A minibinder against bacterial YjbR

The binder covered a mixed surface of the bacterial YjbR protein, where loops bearing aromatic and positively charged side chains lie beside a set of strands.

Target sequence: MNIEVFRKYCLSLGNVSEKMPFGKFAARYDSILAFYVCGHMFCFIDIDNFTFVNVKSTPDEIEDIKERHVSIGTPINQSLKHWLQLNFNGDIPDTDIYTWVQRAFEIVRDKYTKQNTYKKVCSKPAL

Starting 77-residue minibinder: PPLGELDQRDVMEQVTGFLERAKKSNLSAAQLEQIVKDFEEMKKPALDVIDTEEMRRFLEEVKKELEELAARQKALE

The predicted pose of the binder on its target:
Amino acid sequence: MNIEVFRKYCLSLGNVSEKMPFGKFAARYDSILAFYVCGHMFCFIDIDNFTFVNVKSTPDEIEDIKERHVSIGTPINQSLKHWLQLNFNGDIPDTDIYTWVQRAFEIVRDKYTKQNTYKKVCSKPAL
Amino acid sequence: PPLGELDQRDVMEQVTGFLERAKKSNLSAAQLEQIVKDFEEMKKPALDVIDTEEMRRFLEEVKKELEELAARQKALE
């Protein structure tokens, strides 16, 4: 898994932005790079230790993938019901990791498009 | 240690350190107002990483202190 290829993939999904969530306010944690759609995060990585991605998911999909794969970690943000840590270079092919990233993007995009009450551009920051 | 698990307390300590440095610095009202905007933009992404009520209350309290600092500096100018 190549970090620049991964970044370009995330940015290619449409109306995606990238941020360091803590920025200058917590410099010790400035290695977290997160990807956003509709102002909400759908995945994040550690640029100093690019061995995993945390992705937005659902309890049912998390339960299902844990039955099929062992390269599943504890999400770095400890959100066990709606976040999934996919460890690279294990039993999950890179193509499947990209599929899970796209799924995370869709979950977040669809959720916050509906909250905007009608069809709207999802480029607006949430706050 | 590697970022296998985020330490909420350490993050809160670092953000508090930033606030204390801003209080001691000779920042202009415009600089402080930009810091408030940047902090507000950081709040939601940070909560997506550490999604706890304690972190939410903490970040709101820090935002209020930064706003008060900016307002005080503006009144002096």

The binder's opening loop and first helix lay against target residues including Phe22, Phe25, Arg28 and Tyr29. Its second helix shared the two phenylalanines and ran on toward target Tyr36 and Met41. All structures here, and all gains, losses and neutral effects, were computed rather than measured.

Design 1. Carrying Val15→Trp, the binder was predicted to hold the target far more weakly than the starting design did. Val15, in the first helix, had rested against target Phe25, their backbones joined by a hydrogen bond. The variant yielded no reliable model of the complex, but a bulky indole probably could not fit where valine had.

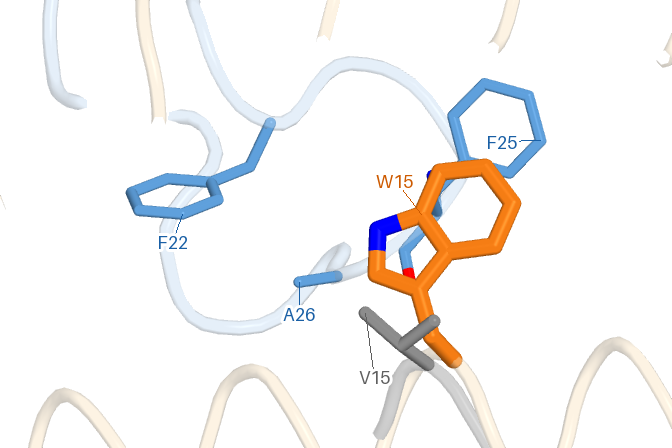
Val15→Trp overlaid on the earlier complex, with the old side chain gray, the new one orange, and target Phe22, Phe25 and Ala26 blue. Only one of the repeated predictions is pictured each time, with dashes for its possible hydrogen bonds; the text follows the consensus of the predictions, so the two can differ.

Design 2. Val11→Asn, compared with the starting design, was predicted to reduce affinity sharply. This first-helix valine had nestled against target Phe22 and Tyr29, and with asparagine the binder could not be placed with confidence. An amide between aromatic rings would likely give up water without finding good hydrogen-bond partners.

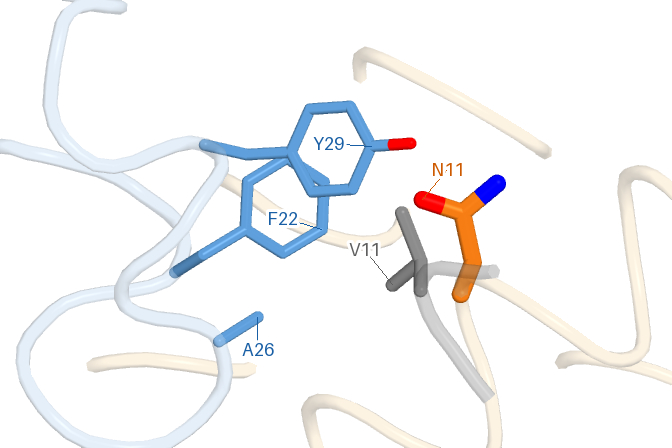
Val11→Asn overlaid on the earlier complex, beside target Phe22, Ala26 and Tyr29.

Design 3. Where Leu6→Ile was made, predicted affinity was essentially preserved. From the binder's opening loop, both side chains touched target Phe22 and Tyr29, while a contact with target Ile76 gave way to one with Ile32. Either hydrophobic shape seemed acceptable, and leucine stayed.

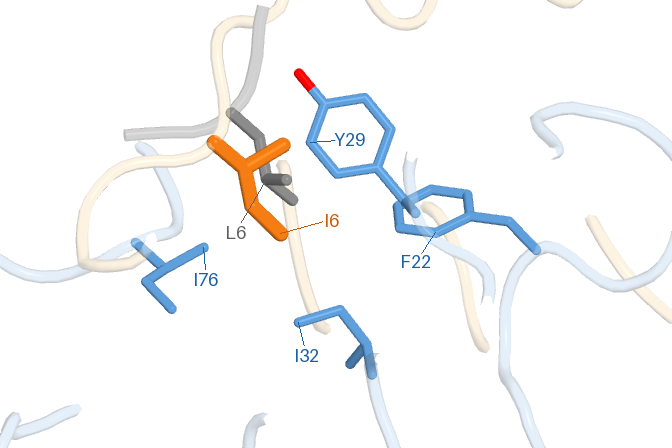
Leu6→Ile among target Phe22, Tyr29, Ile32 and Ile76.

Design 4. For predicted binding, Asp38→Gln was largely inconsequential. In the second helix, a salt bridge to target Lys24 became a hydrogen bond, and contact with target Phe25 persisted. Elsewhere, binder Val11 left target Phe22, and binder Asp48 lost its hydrogen bond to target Met41. A neutral partner for the lysine apparently could suffice, but the substitution was not kept.

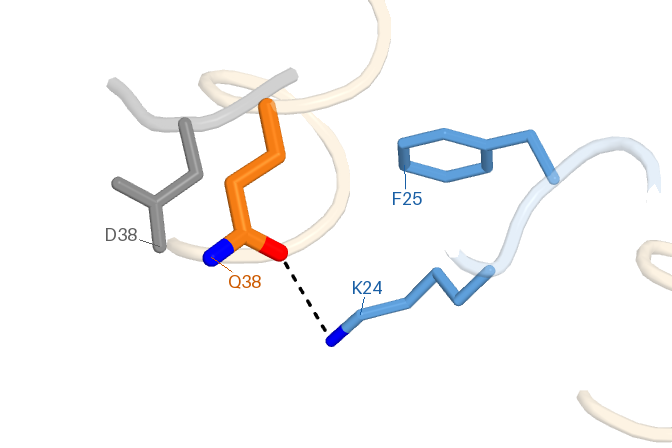
Asp38→Gln beside target Lys24 and Phe25.

Design 5. Met42→Tyr in the binder was expected to leave affinity roughly intact. Tyrosine, like methionine, lay against target Phe22 and Phe25 from the second helix. The binder shifted, bringing its Glu5 and Asp7 onto target Ile76 and its Glu41 onto target Phe25, while its Leu6 and Val11 lost contacts. Gains and losses may have cancelled, and methionine was retained.

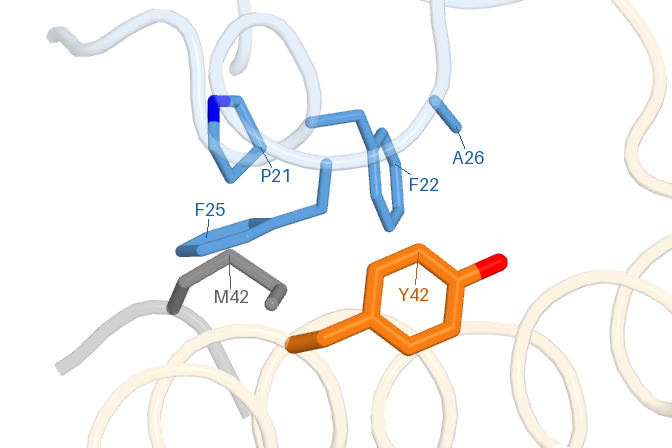
Met42→Tyr with target Pro21, Phe22, Phe25 and Ala26.

Design 6. Gln14→Val weakened predicted binding. From the first helix, glutamine had touched target Ala26 and Arg28 and hydrogen-bonded to the backbone of target Ala27 and Arg28. No dependable complex emerged with valine, whose short, nonpolar side chain cannot make those bonds, a likely reason for the loss.

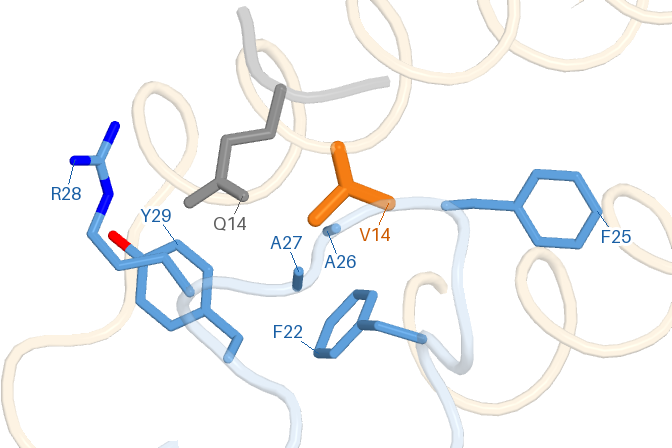
Gln14→Val overlaid on the earlier complex, near target Ala26, Ala27, Arg28 and Tyr29.

Design 7. Carrying Asp48→Ile, the binder formed a far weaker modelled interaction than the starting design. This second-helix aspartate had touched target Met41 and hydrogen-bonded to its backbone. The variant's placement was uncertain, but isoleucine would presumably leave that backbone without its polar partner.

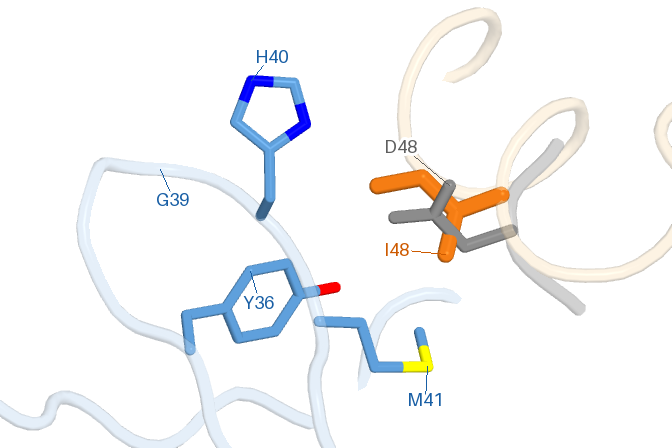
Asp48→Ile near target Tyr36, Gly39, His40 and Met41.

Design 8. Asp38→Asn, compared with the starting design, was predicted to reduce affinity. Aspartate had paired with target Lys24 and touched target Phe25, whereas asparagine gave no trustworthy arrangement. Since glutamine had been tolerated, lost charge alone was an insufficient explanation. Perhaps a neutral amide needed glutamine's extra length to reach the lysine.

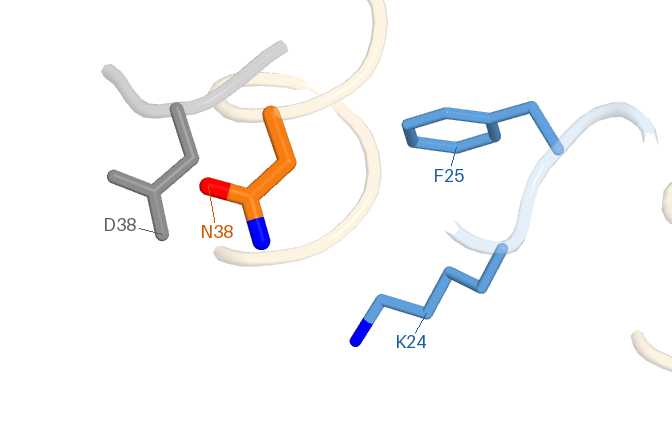
Asp38→Asn beside target Lys24 and Phe25.

Design 9. Where Glu40→Met was made, the binder's computed affinity slipped. This second-helix glutamate had no consistent contact with the target, and the variant could not be positioned reliably, so contacts did not explain the loss. The starting sequence remained the best design so far.

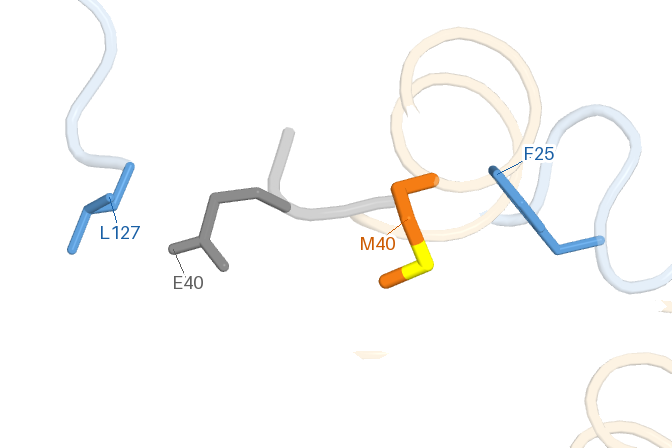
Glu40→Met overlaid on the earlier complex, with target Phe25 and Leu127.

Design 10. For predicted binding, Asp51→Glu was highly beneficial. In the loop after the second helix, aspartate had found no lasting partner, but glutamate formed a salt bridge with target Lys56 and a hydrogen bond with target His82. Its extra methylene probably brought the carboxylate within reach. Binder Pro45 and Val49 also gained contact with target Phe22 and Trp83, respectively, although binder Leu6, Val11 and Val15 gave up interactions. This became the best design so far.

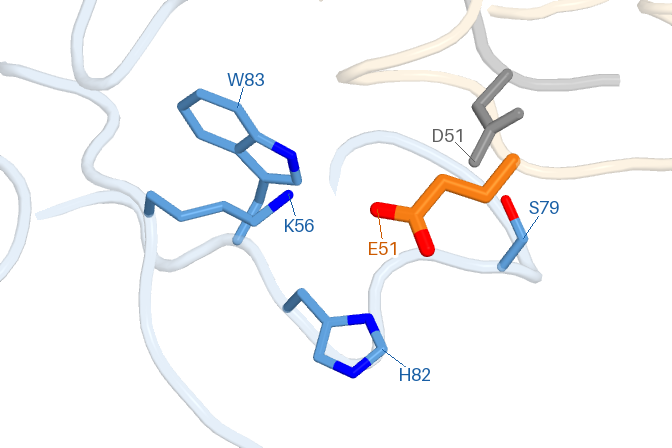
Asp51→Glu with target Lys56, Ser79, His82 and Trp83.

Design 11. Asp48→Glu, added to that binder, was expected to raise affinity. Both acids hydrogen-bonded to target His40 and the target Met41 backbone and, through their own backbone, to target Trp83. Glutamate also lay against His40, suggesting a closer fit with the polar bonds intact. Nearby contacts rearranged, and binder Glu51 lost its salt bridge to target Lys56, so that pairing seemed dispensable. Both glutamates were carried forward.

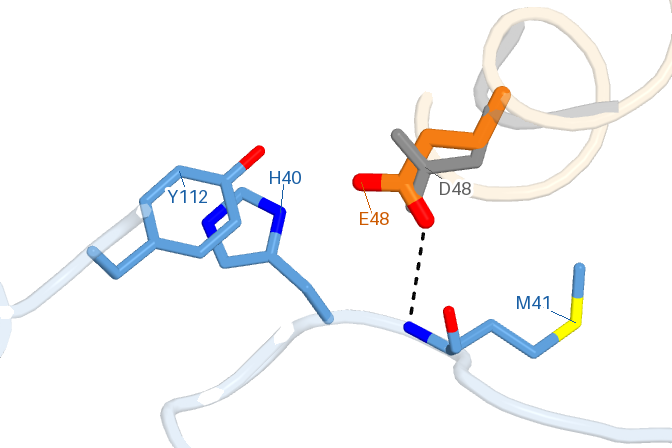
Asp48→Glu near target His40, Met41 and Tyr112.

Design 12. Pro1→Leu had no appreciable effect on predicted binding relative to the best design so far. Neither residue engaged the target consistently from the binder's amino terminus. A new hydrogen bond from the backbone of binder Gly4 to target Asn54 brought no evident benefit, and proline stayed.

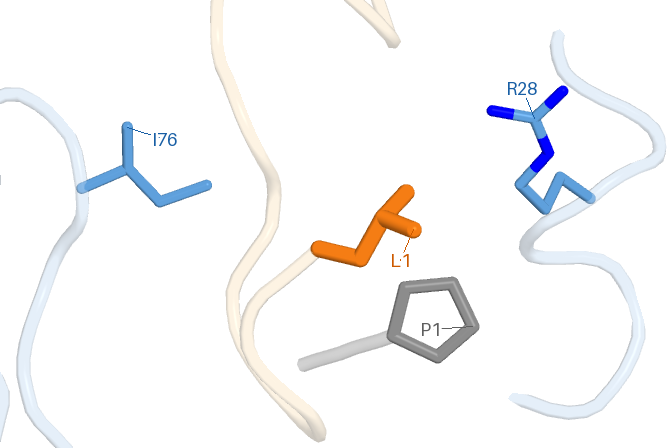
Pro1→Leu with target Arg28 and Ile76.

Design 13. Carrying Met42→Arg, the binder was predicted to bind far more weakly than the best design so far. Methionine had covered target Pro21, Phe22 and Phe25. Of these, arginine kept only Phe25, adding contact with target Gly23 and a hydrogen bond to the target Met20 backbone. The binder shifted, and its Val15 and Ile35 came away from target Phe25. Given the earlier tolerance of tyrosine, charge on this hydrophobic patch was a likelier problem than size.

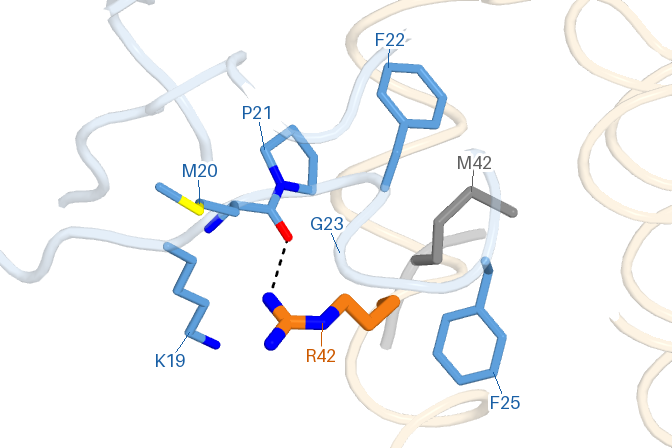
Met42→Arg among target Met20, Pro21, Phe22, Gly23 and Phe25.

Design 14. Glu51→Thr, compared with the best design so far, was predicted to reduce affinity greatly. Glutamate had leaned on target His82 and hydrogen-bonded to it, while threonine merely grazed target Ser79. Among other changes, binder Glu41 lost a salt bridge to target Lys19. Like the original aspartate, threonine was probably too short to engage the histidine.

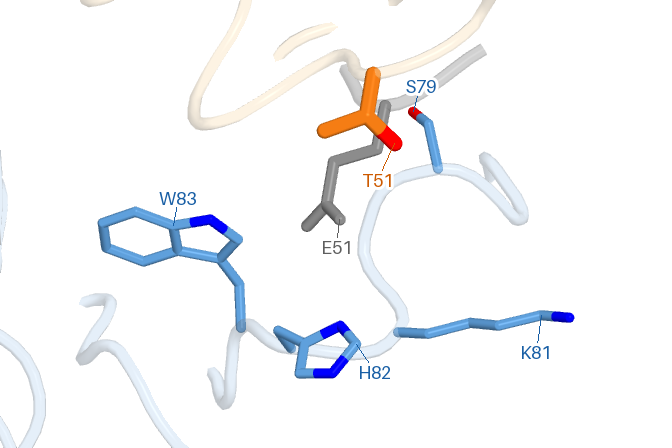
Glu51→Thr with target Ser79, Lys81, His82 and Trp83.

Design 15. Where Asp38→Arg was made, predicted affinity fell steeply. Arginine still touched target Phe25, but the salt bridge with target Lys24 vanished, and binder Val15, Glu41 and Met42 also lost contacts. Repulsion between arginine and the lysine was a plausible cause, and aspartate was retained.

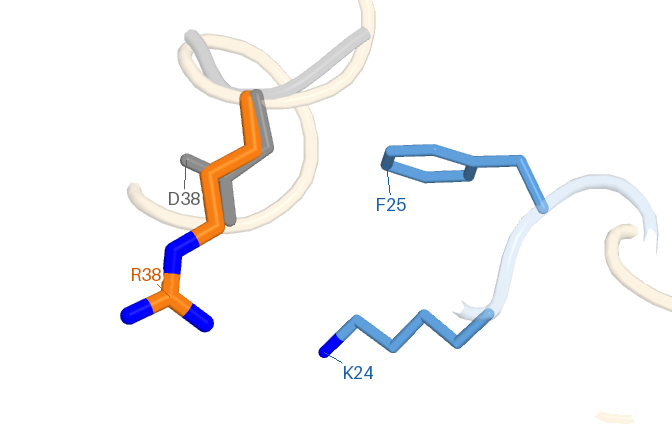
Asp38→Arg beside target Lys24 and Phe25.

Design 16. For predicted binding, Pro45→Asp was beneficial. Aspartate preserved this second-helix position's contacts with target Pro21, Phe22 and Met41, formed a salt bridge with target Lys19, and both touched and hydrogen-bonded to target Tyr36. Farther away, binder Asp7 gained a hydrogen bond to target Asn77, while binder Asp38 and Met42 lost some packing. The small acid probably satisfied polar groups at the rim of the hydrophobic patch, and it was kept.

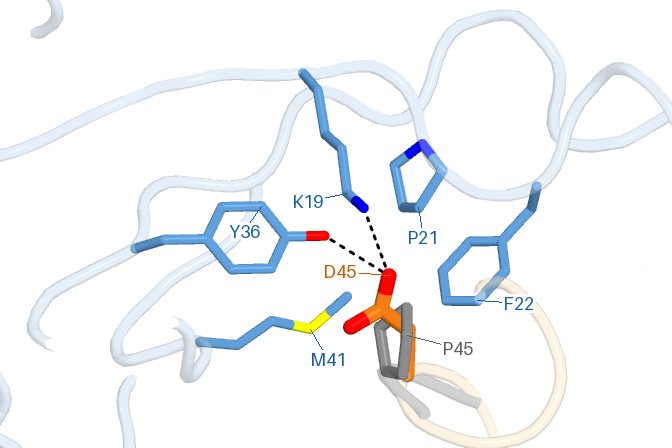
Pro45→Asp among target Lys19, Pro21, Phe22, Tyr36 and Met41.

The best design overall combined Pro45→Asp, Asp48→Glu and Asp51→Glu. Its interface was modelled with confidence, and it was predicted to bind far better than the start.

Final sequence: PPLGELDQRDVMEQVTGFLERAKKSNLSAAQLEQIVKDFEEMKKDALEVIETEEMRRFLEEVKKELEELAARQKALE

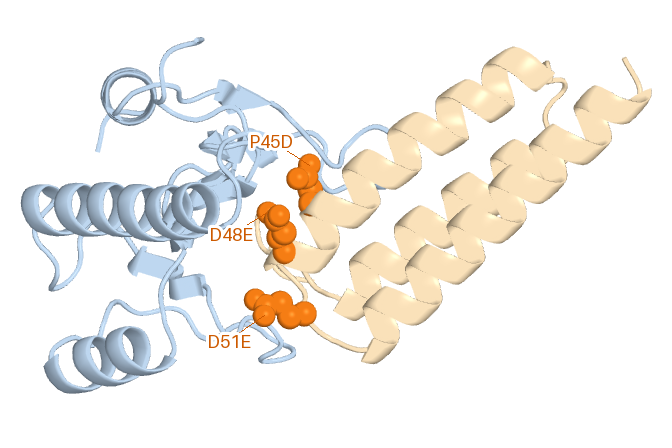
The final complex, with the target pale blue, the binder pale orange, and binder Asp45, Glu48 and Glu51 as orange spheres.

The predictions favored a binder with a hydrophobic center and polar edges. In the center, binder Leu6 (or isoleucine), Val11, Val15 and Met42 (or tyrosine) covered target Phe22, Phe25 and Tyr29. At the edges, binder Gln14 bonded to the backbone of a target loop, and binder Asp38 (or glutamine) met target Lys24. The predicted gains came from acids able to reach polar partners: binder Asp45 for target Lys19 and Tyr36, binder Glu48 for target His40 and the Met41 backbone, and binder Glu51 for target His82.

In the binder, the predictions disfavored tryptophan at position 15, asparagine at 11 or 38, arginine at 38 or 42, branched hydrophobic residues at 14 or 48, shorter side chains at 51 and, for unclear reasons, methionine at 40.